Side-chain replacements in a minibinder against ribosomal protein uL23

The target was the large ribosomal subunit protein uL23, with the sequence: MDAFDVIKTPIVSEKTMKLIEEENRLVFYVERKATKEDIKEAIKQLFNAEVAEVNTNITPKGQKKAYIKLKDEYNAGEVAASLGIY

The starting minibinder, 94 residues long, had the sequence: SNEKYEYFKYIQYLYKEVEKKKNELKAKAGDNSKMNRLVKKIEGVLAYAKGEIKELKKAFDKYGTVDDAGVQTMAQVAAQLNFALIVLDPELAQ

Structure prediction before any mutation:
């Protein structure tokens, strides 16, 4: 599955900014059929970052949200900066 | 200061860059279904961003600034436009 088909939209909010800063964790809407392995591969392809853990849930609107903790060698804040999030 | 307005200008610059790269991909796509699918997804991002940029411009024109919700909107728009650039130009993904 193509990385852009897996990772749909970065989610930016006050809560997700805290997750980036405090937990090294990014949040995206992802393809509903995407597996955790698909998500890990997509993050590596798009951001050259390795993933430690992926947790997902389905929102009331039926969108799949992924909480993506990067390995300690990588900084979610740097990924956020590359997305222009300040 | 002008920090919010500079960020808004940056977002408008991003919009134009994404649009340019999308048009280049569309011109190359021909009947390639993967490229055409990507073009359609990017056009959706551009449509979303265009709507938000229009509303942000109204606020800047009327008030000279935006509130916290406006800053949040700018951050979301920037994130989606930069994400589109990363996909459209793999060298930027480095």
């Amino acid at each position: 599955m193509d990385a852009f088909d897996v990772i749909k939209t970065p989610i930016v909010s006050e809560k997700t900014m805290k997750l980036i800063e405090e937990e090294n964790r990014l949040v995206f809407y992802v393809e509903r059929k995407a597996t955790k392995e698909d998500i890990k591969e997509a993050i590596k392809q798009l951001f050259n970052a390795e993933v430690a853990e992926v947790n997902t849930n389905i929102t009331p609107k039926g969108q799949k949200k992924a909480y993506i903790k990067l390995k300690d060698e990588y900084n979610a804040g740097e990924v956020a900066a590359s997305l222009g999030i300040y | 200061s002008n920090e919010k307005y500079e960020y808004f200008k940056y977002i408008q610059y991003l919009y134009k860059e994404v649009e340019k790269k999308k048009n280049e991909l569309k011109a190359k796509a021909g009947d390639n279904s993967k490229m055409n699918r990507l073009v359609k997804k990017i056009e959706g991002v551009l449509a979303y961003a265009k709507g938000e940029i229009k509303e942000l411009k109204k606020a800047f024109d009327k008030y000279g600034t935006v509130d916290d919700a406006g800053v949040q909107t700018m951050a979301q728009v920037a994130a989606q436009l930069n994400f589109a650039l990363i996909v459209l130009d793999p060298e930027l993904a480095q």

Nothing here was measured: the structures and all effects on binding were computed, and are best read as plausible estimates.

The first design changed Pro90 to Met in the binder's third helix, and the modelled interaction became stronger. The proline had made no lasting contact with the target, whereas methionine rested against target Leu46, which binder Ile86 no longer touched. A longer side chain probably helped by reaching this hydrophobic surface, and removing a proline may also have steadied the helix. This design became the current lead.

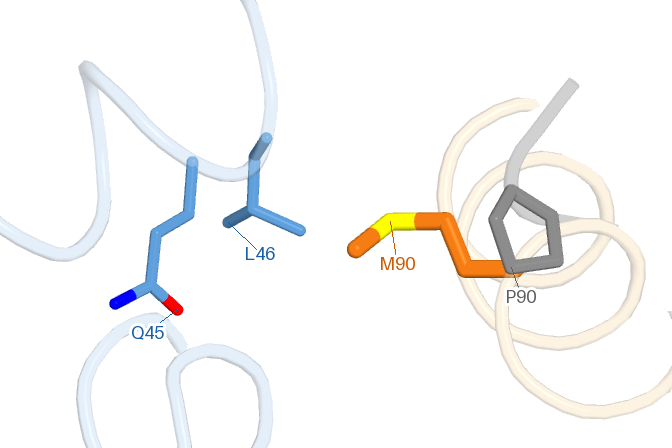
Pro90 to Met beside target Gln45 and Leu46, with the old side chain in gray, the new one in orange and target residues in blue. Each close-up shows one of several predicted models, with close polar atoms joined by dashes; the description keeps to bonds found in a majority of the models.

Changing Ala78 to Ser together with Asn82 to Phe, both in the third helix, made the modelled interaction far weaker. Ala78 had only grazed target Leu83 and Gly84, while Asn82 had lain against target Leu83 and hydrogen-bonded to its backbone. The new complex could not be placed reliably, so its contacts were unknown. Phenylalanine cannot form that side-chain hydrogen bond, a plausible cause, although the serine may have contributed. Neither replacement was kept.

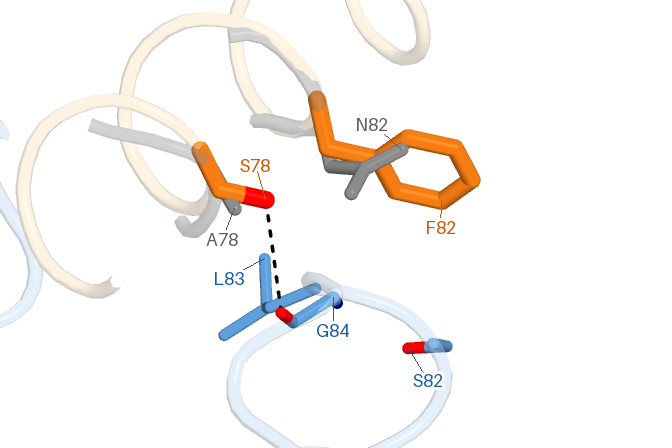
Asn82 to Phe and Ala78 to Ser, with target Ser82, Leu83 and Gly84.

In the binder's second helix, Lys34 to Ser combined with Arg37 to Tyr weakened the modelled interaction. Lys34 had formed a salt bridge with target Asp2, and Arg37 another with target Asp5. Serine held no contact, tyrosine only brushed Asp5, and binder Gln80 also lost touch with target Pro10. Removing both positive charges presumably left this acidic patch without a partner. The current lead was retained.

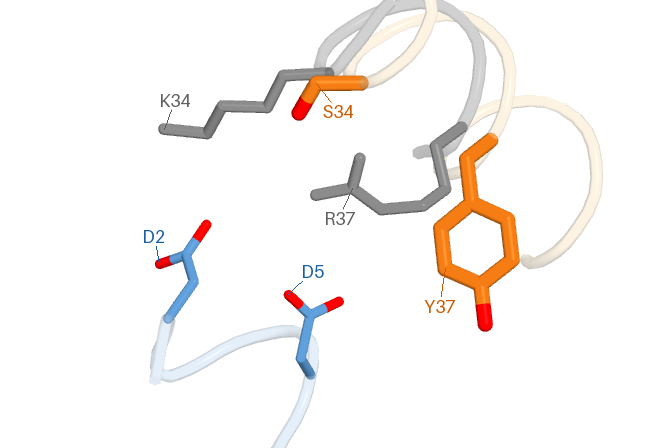
Arg37 to Tyr and Lys34 to Ser, with target Asp2 and Asp5.

The modelled interaction was also weaker with Gln72 to Lys, in the third helix. Glutamine had hydrogen-bonded to the backbone of target Val12. Lysine lay against target Glu14 instead, without forming a salt bridge, and the contact between binder Gln80 and target Pro10 disappeared. The new charge apparently offered too little in exchange for what was lost, and the design was set aside.

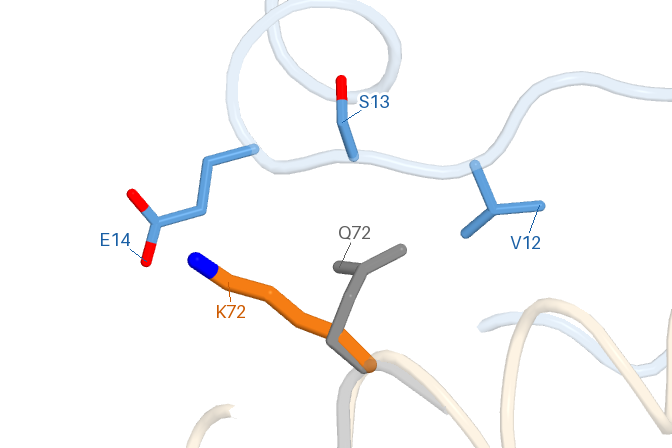
Gln72 to Lys, with target Val12, Ser13 and Glu14.

A design pairing Ala75 to Leu with Ala79 to Ile, again in the third helix, gave a much weaker modelled interaction and was dropped. Ala75 had scarcely reached target Val12, but Ala79 had nestled against target Pro10 and Ile85. No dependable arrangement of the complex emerged with the larger residues. The helix probably approached the target too closely here to admit extra bulk, though the two replacements were not tested apart.

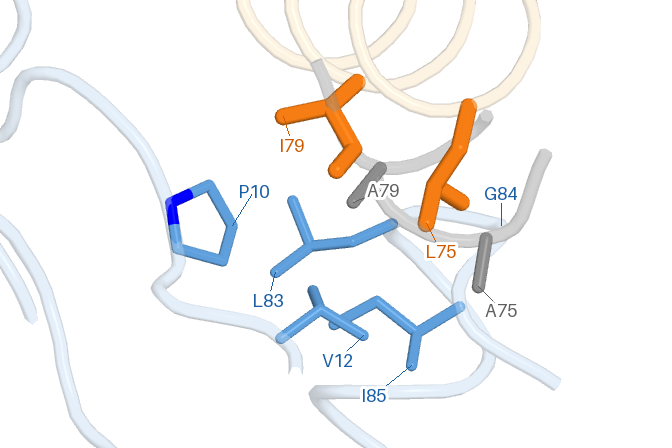
Ala79 to Ile and Ala75 to Leu, with target Pro10, Val12, Leu83, Gly84 and Ile85.

Asn32 to Ser, in a binder loop, left the modelled interaction essentially unchanged. Neither residue made a persistent contact with the target, so exchanging one small polar side chain for another had little to act on. Asn32 was kept.

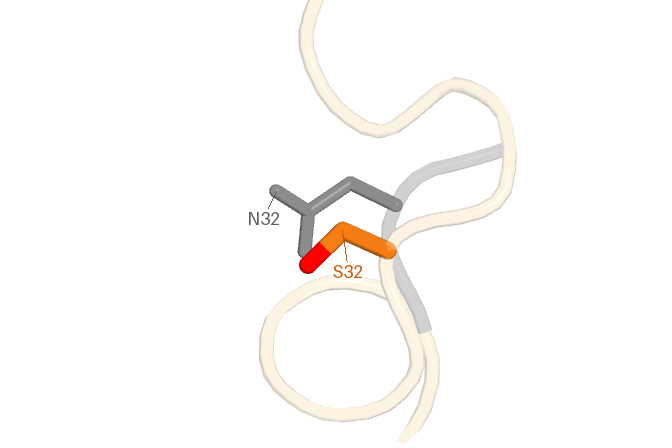
Asn32 to Ser, with no target residue near enough to be drawn.

On its own, Asn82 to Leu made the modelled interaction far weaker. Leucine still touched target Leu83 but could not hydrogen-bond to its backbone. Nearby, binder Tyr7 lost its hydrogen bond to the backbone of target Gly84, and binder Ala79 lost contact with target Ile85. Because leucine and asparagine are similar in size, the result suggested that the amide mattered, perhaps by holding this stretch of the target in register. That reading also fitted the earlier design containing Phe82. The current lead kept its asparagine.

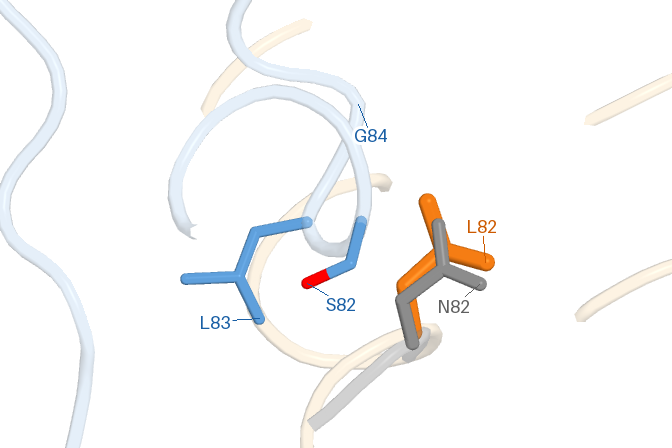
Asn82 to Leu, with target Ser82, Leu83 and Gly84.

With Gln72 to Met and Gln80 to Glu, both in the third helix, the modelled interaction became far stronger. Position 72 gave up its hydrogen bond to the backbone of target Val12, and the methionine settled against target Ser13 and Met17. Glu80 lay against target Thr9 and Pro10, just as glutamine had. The new nonpolar contact with Met17, which lysine at 72 had not made, was an attractive explanation, but the gain could not be assigned to either replacement alone. Both were carried forward in the current lead.

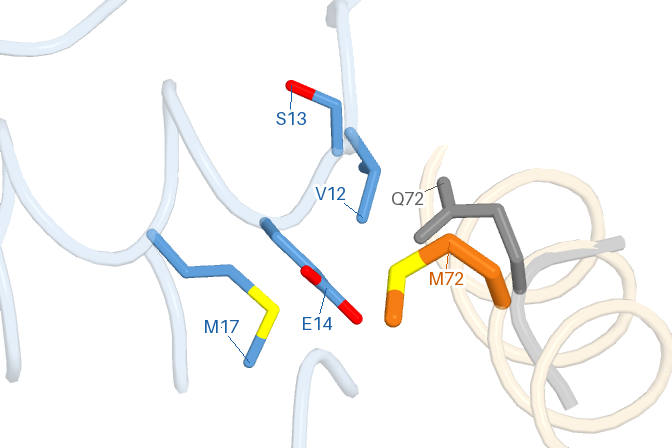
Gln72 to Met, with target Val12, Ser13, Glu14 and Met17.

Leu38 to Ile in the second helix, together with Phe83 to Trp in the third, greatly weakened the modelled interaction. Position 38 touched target Phe4 before and after. Binder Phe83 had sat among target Phe4, Ile7, Pro10, Leu46 and Phe47, and tryptophan kept the first three while losing Leu46 and Phe47. The larger ring may have fitted this hydrophobic pocket poorly, although an effect of the beta-branched isoleucine on its helix could not be excluded. The pair was discarded.

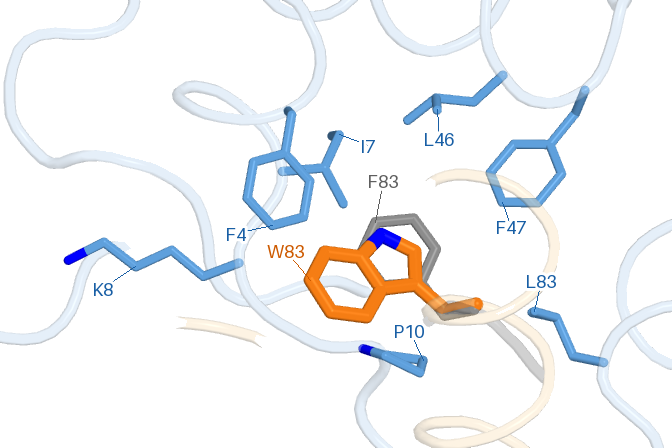
Phe83 to Trp, with target residues including Phe4, Ile7, Pro10, Leu46 and Phe47.

Lys34 to Arg with Arg37 to Val produced no appreciable change in the modelled interaction. Arginine at 34 preserved the salt bridge to target Asp2, while valine at 37 lost the bridge to target Asp5 and made no stable contact in its place. Compared with the earlier removal of both charges, this suggested that one basic residue could suffice in some combinations, or that the two replacements offset each other. The current lead stood.

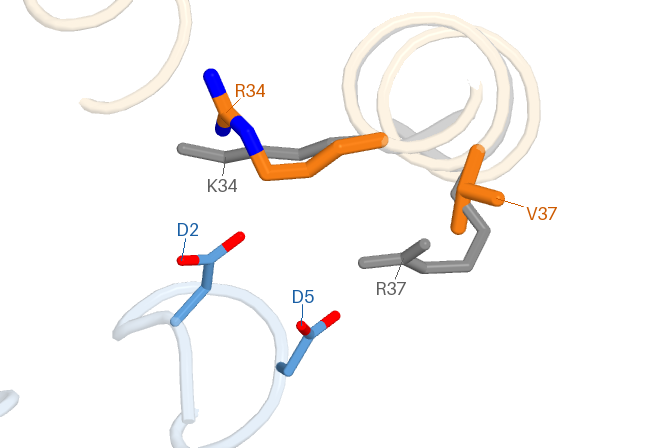
Lys34 to Arg and Arg37 to Val, with target Asp2 and Asp5.

The modelled interaction stayed much the same after Ala47 to Lys in the second helix. Neither the alanine nor the longer, charged lysine engaged the target, and the replacement was not adopted.

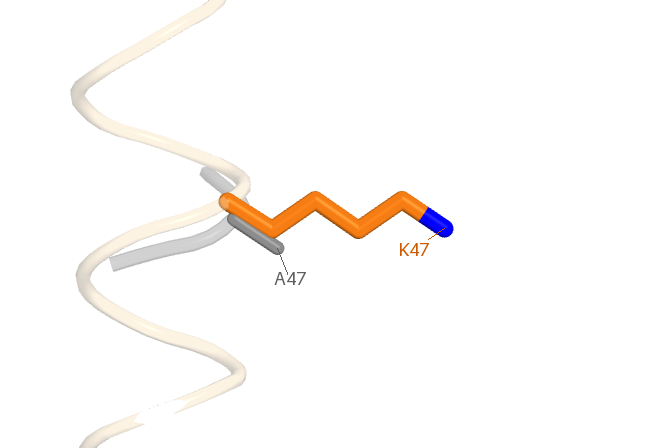
Ala47 to Lys, with no target residue close enough to be shown.

Lys57 to Glu, further along that helix, likewise made little difference to the modelled interaction. Both side chains lay clear of the target, which probably explained why even a reversal of charge was tolerated. Lys57 remained.

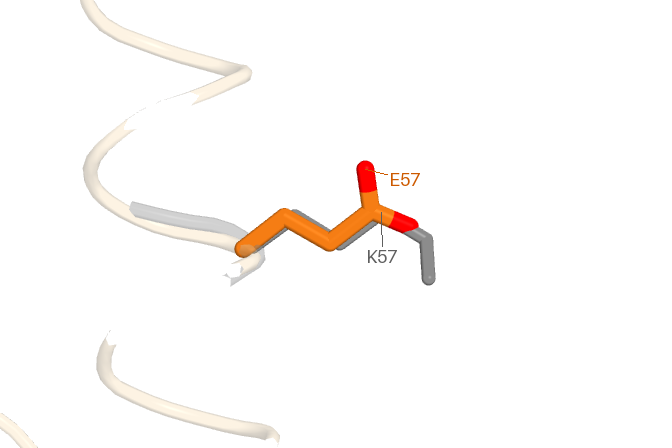
Lys57 to Glu, with no target residue within drawing range.

Changing Lys41 to Leu, also in the second helix, left the modelled interaction about as strong as before. Leucine leaned on target Phe4 as lysine had. Binder Lys34 gained close contact with target Asp2 and Phe4, and binder Arg37 with Phe4, but these additions brought no evident benefit, for reasons the contacts did not reveal. The current lead kept Lys41.

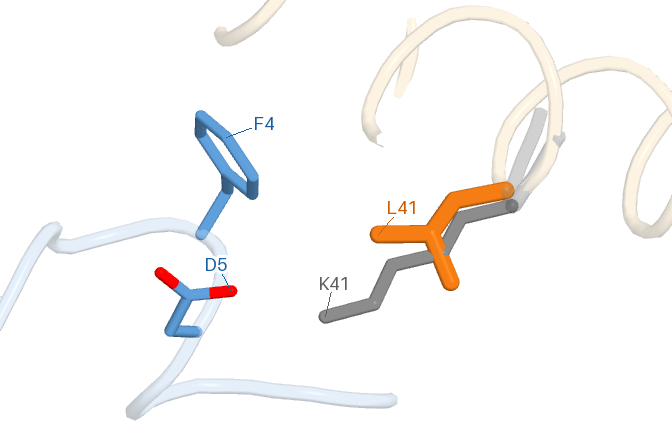
Lys41 to Leu, with target Phe4 and Asp5.

Val87 to Leu, in the third helix, strengthened the modelled interaction. Both residues touched target Phe4, but the surroundings shifted: binder Lys34 now pressed against target Asp2 and Phe4, binder Arg37 gained a salt bridge to Asp2, and binder Lys41 left Phe4. Leucine reaches further than valine and is better suited to a helix, so it may have seated the binder more snugly around the aromatic ring. This design became the current lead.

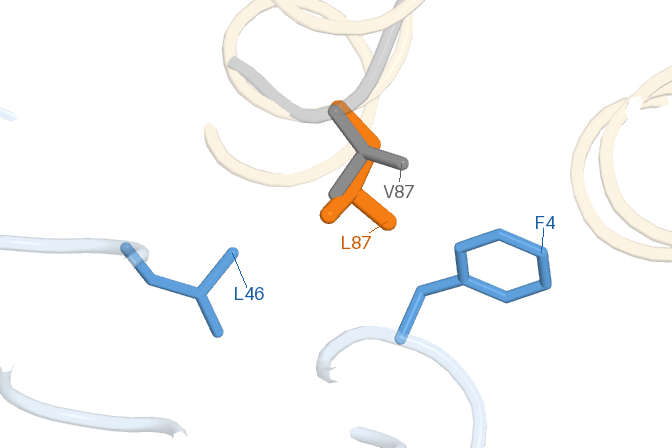
Val87 to Leu, with target Phe4 and Leu46.

After Met90 to Tyr, the modelled interaction was neither clearly stronger nor weaker. Methionine had rested on target Leu46, whereas tyrosine lay against target Gln45 and hydrogen-bonded to it, and binder Leu87 picked up the Leu46 contact. One set of contacts seemed to have been traded for another of similar worth, implying that more than one long side chain could serve here. Met90 was retained.

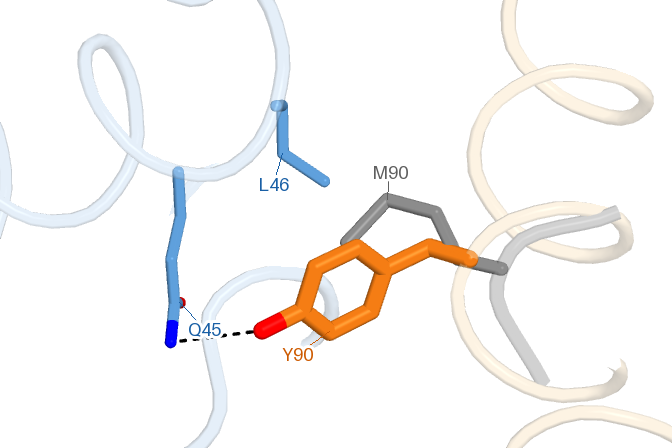
Met90 to Tyr, with target Gln45 and Leu46.

The single replacement Arg37 to Ala weakened the modelled interaction. In the current lead, arginine formed salt bridges with target Asp2 and Asp5 and lay against target Phe4, and alanine kept none of these contacts. Valine had been tolerated here, but alongside arginine at 34, and before Arg37 had acquired its additional partners. The value of this residue therefore appeared to depend on its neighbours. Arg37 stayed in place.

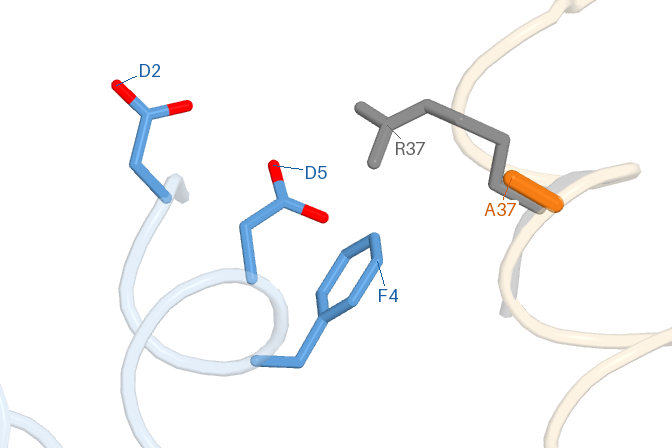
Arg37 to Ala, with target Asp2, Phe4 and Asp5.

Combining Tyr7 to His in the first helix with Glu80 to Gln in the third gave a weaker modelled interaction. Tyrosine had hydrogen-bonded to the backbone of target Gly84 and rested against target Tyr86, while the shorter histidine only skimmed Gly84. Glutamine at 80 kept the contact with target Thr9 but lost Pro10, and binder Phe83 newly touched target Leu83. Either replacement could have been responsible, so the separate worth of Glu80 remained unsettled. Neither was carried forward.

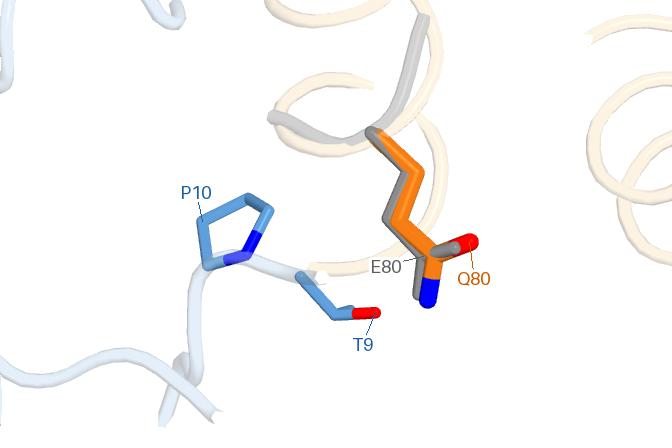
Glu80 to Gln, with target Thr9 and Pro10.

The modelled interaction became far weaker with Ala78 to Gly and Leu87 to Lys, both in the third helix. Glycine kept only a faint contact with target Leu83 and none with Gly84, while lysine still touched target Phe4. Binder Tyr7 parted from target Tyr86, and binder Lys34 no longer pressed on target Asp2 and Phe4. A new salt bridge from binder Lys41 to target Asp5 did not compensate, nor did new contacts from binder Phe83 and Met90 to target Leu83 and Phe4, respectively. A charge beside a hydrophobic patch and a helix loosened by glycine were both credible causes. The current lead was unchanged.

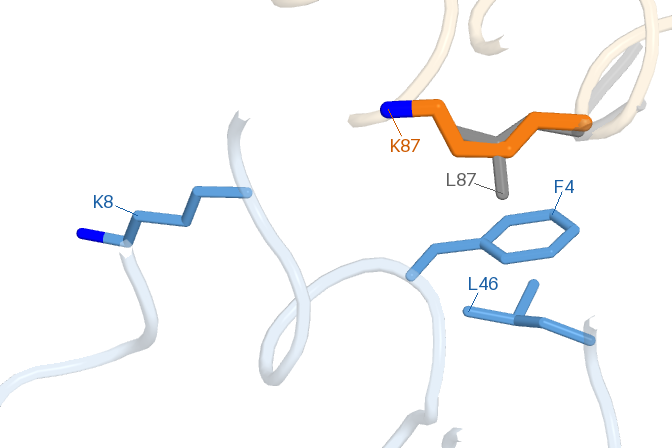
Leu87 to Lys, with target Phe4, Lys8 and Leu46.

The best design overall carried Gln72 to Met, Gln80 to Glu, Val87 to Leu and Pro90 to Met, and its modelled interaction was far stronger than that of the starting binder. Its interface was predicted with confidence, and its sequence was: SNEKYEYFKYIQYLYKEVEKKKNELKAKAGDNSKMNRLVKKIEGVLAYAKGEIKELKKAFDKYGTVDDAGVMTMAQVAAELNFALILLDMELAQ

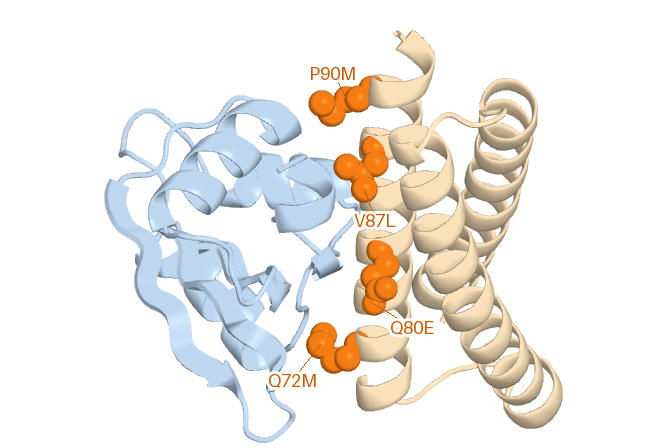
The whole final complex, with the target in pale blue, the binder in pale orange and the side chains that differ from the start as orange spheres.

Taken together, the predictions favored a binder whose third helix laid well-fitted nonpolar side chains across the target's hydrophobic surface. Binder Phe83 sat among target Ile7, Pro10, Leu46 and Phe47, supported by Ile86 on target Phe47, Leu87 on target Phe4, and a long residue at 90, either methionine on target Leu46 or tyrosine on target Gln45. Met72, reaching target Met17, and Glu80, against target Thr9 and Pro10, were favored as a pair.

The favored designs also held the target's backbone through hydrogen bonds from binder Asn82 to Leu83, binder Tyr7 to Gly84, and binder Gln76 to Pro10 and Val12, although Gln76 was never varied. Small binder Ala79 lay close enough for a backbone-to-backbone hydrogen bond with target Leu83. On the second helix, basic residues at 34 and 37 complemented target Asp2 and Asp5.

The predictions disfavored a hydrophobic residue at binder position 82, lysine at 72, alanine at 37, and the loss of both charges at 34 and 37. From paired replacements only, they also argued against added bulk at 75 and 79, tryptophan at 83, histidine at 7, and glycine at 78 with lysine at 87. Binder positions 32, 47 and 57, away from the interface, were indifferent to the replacements tried.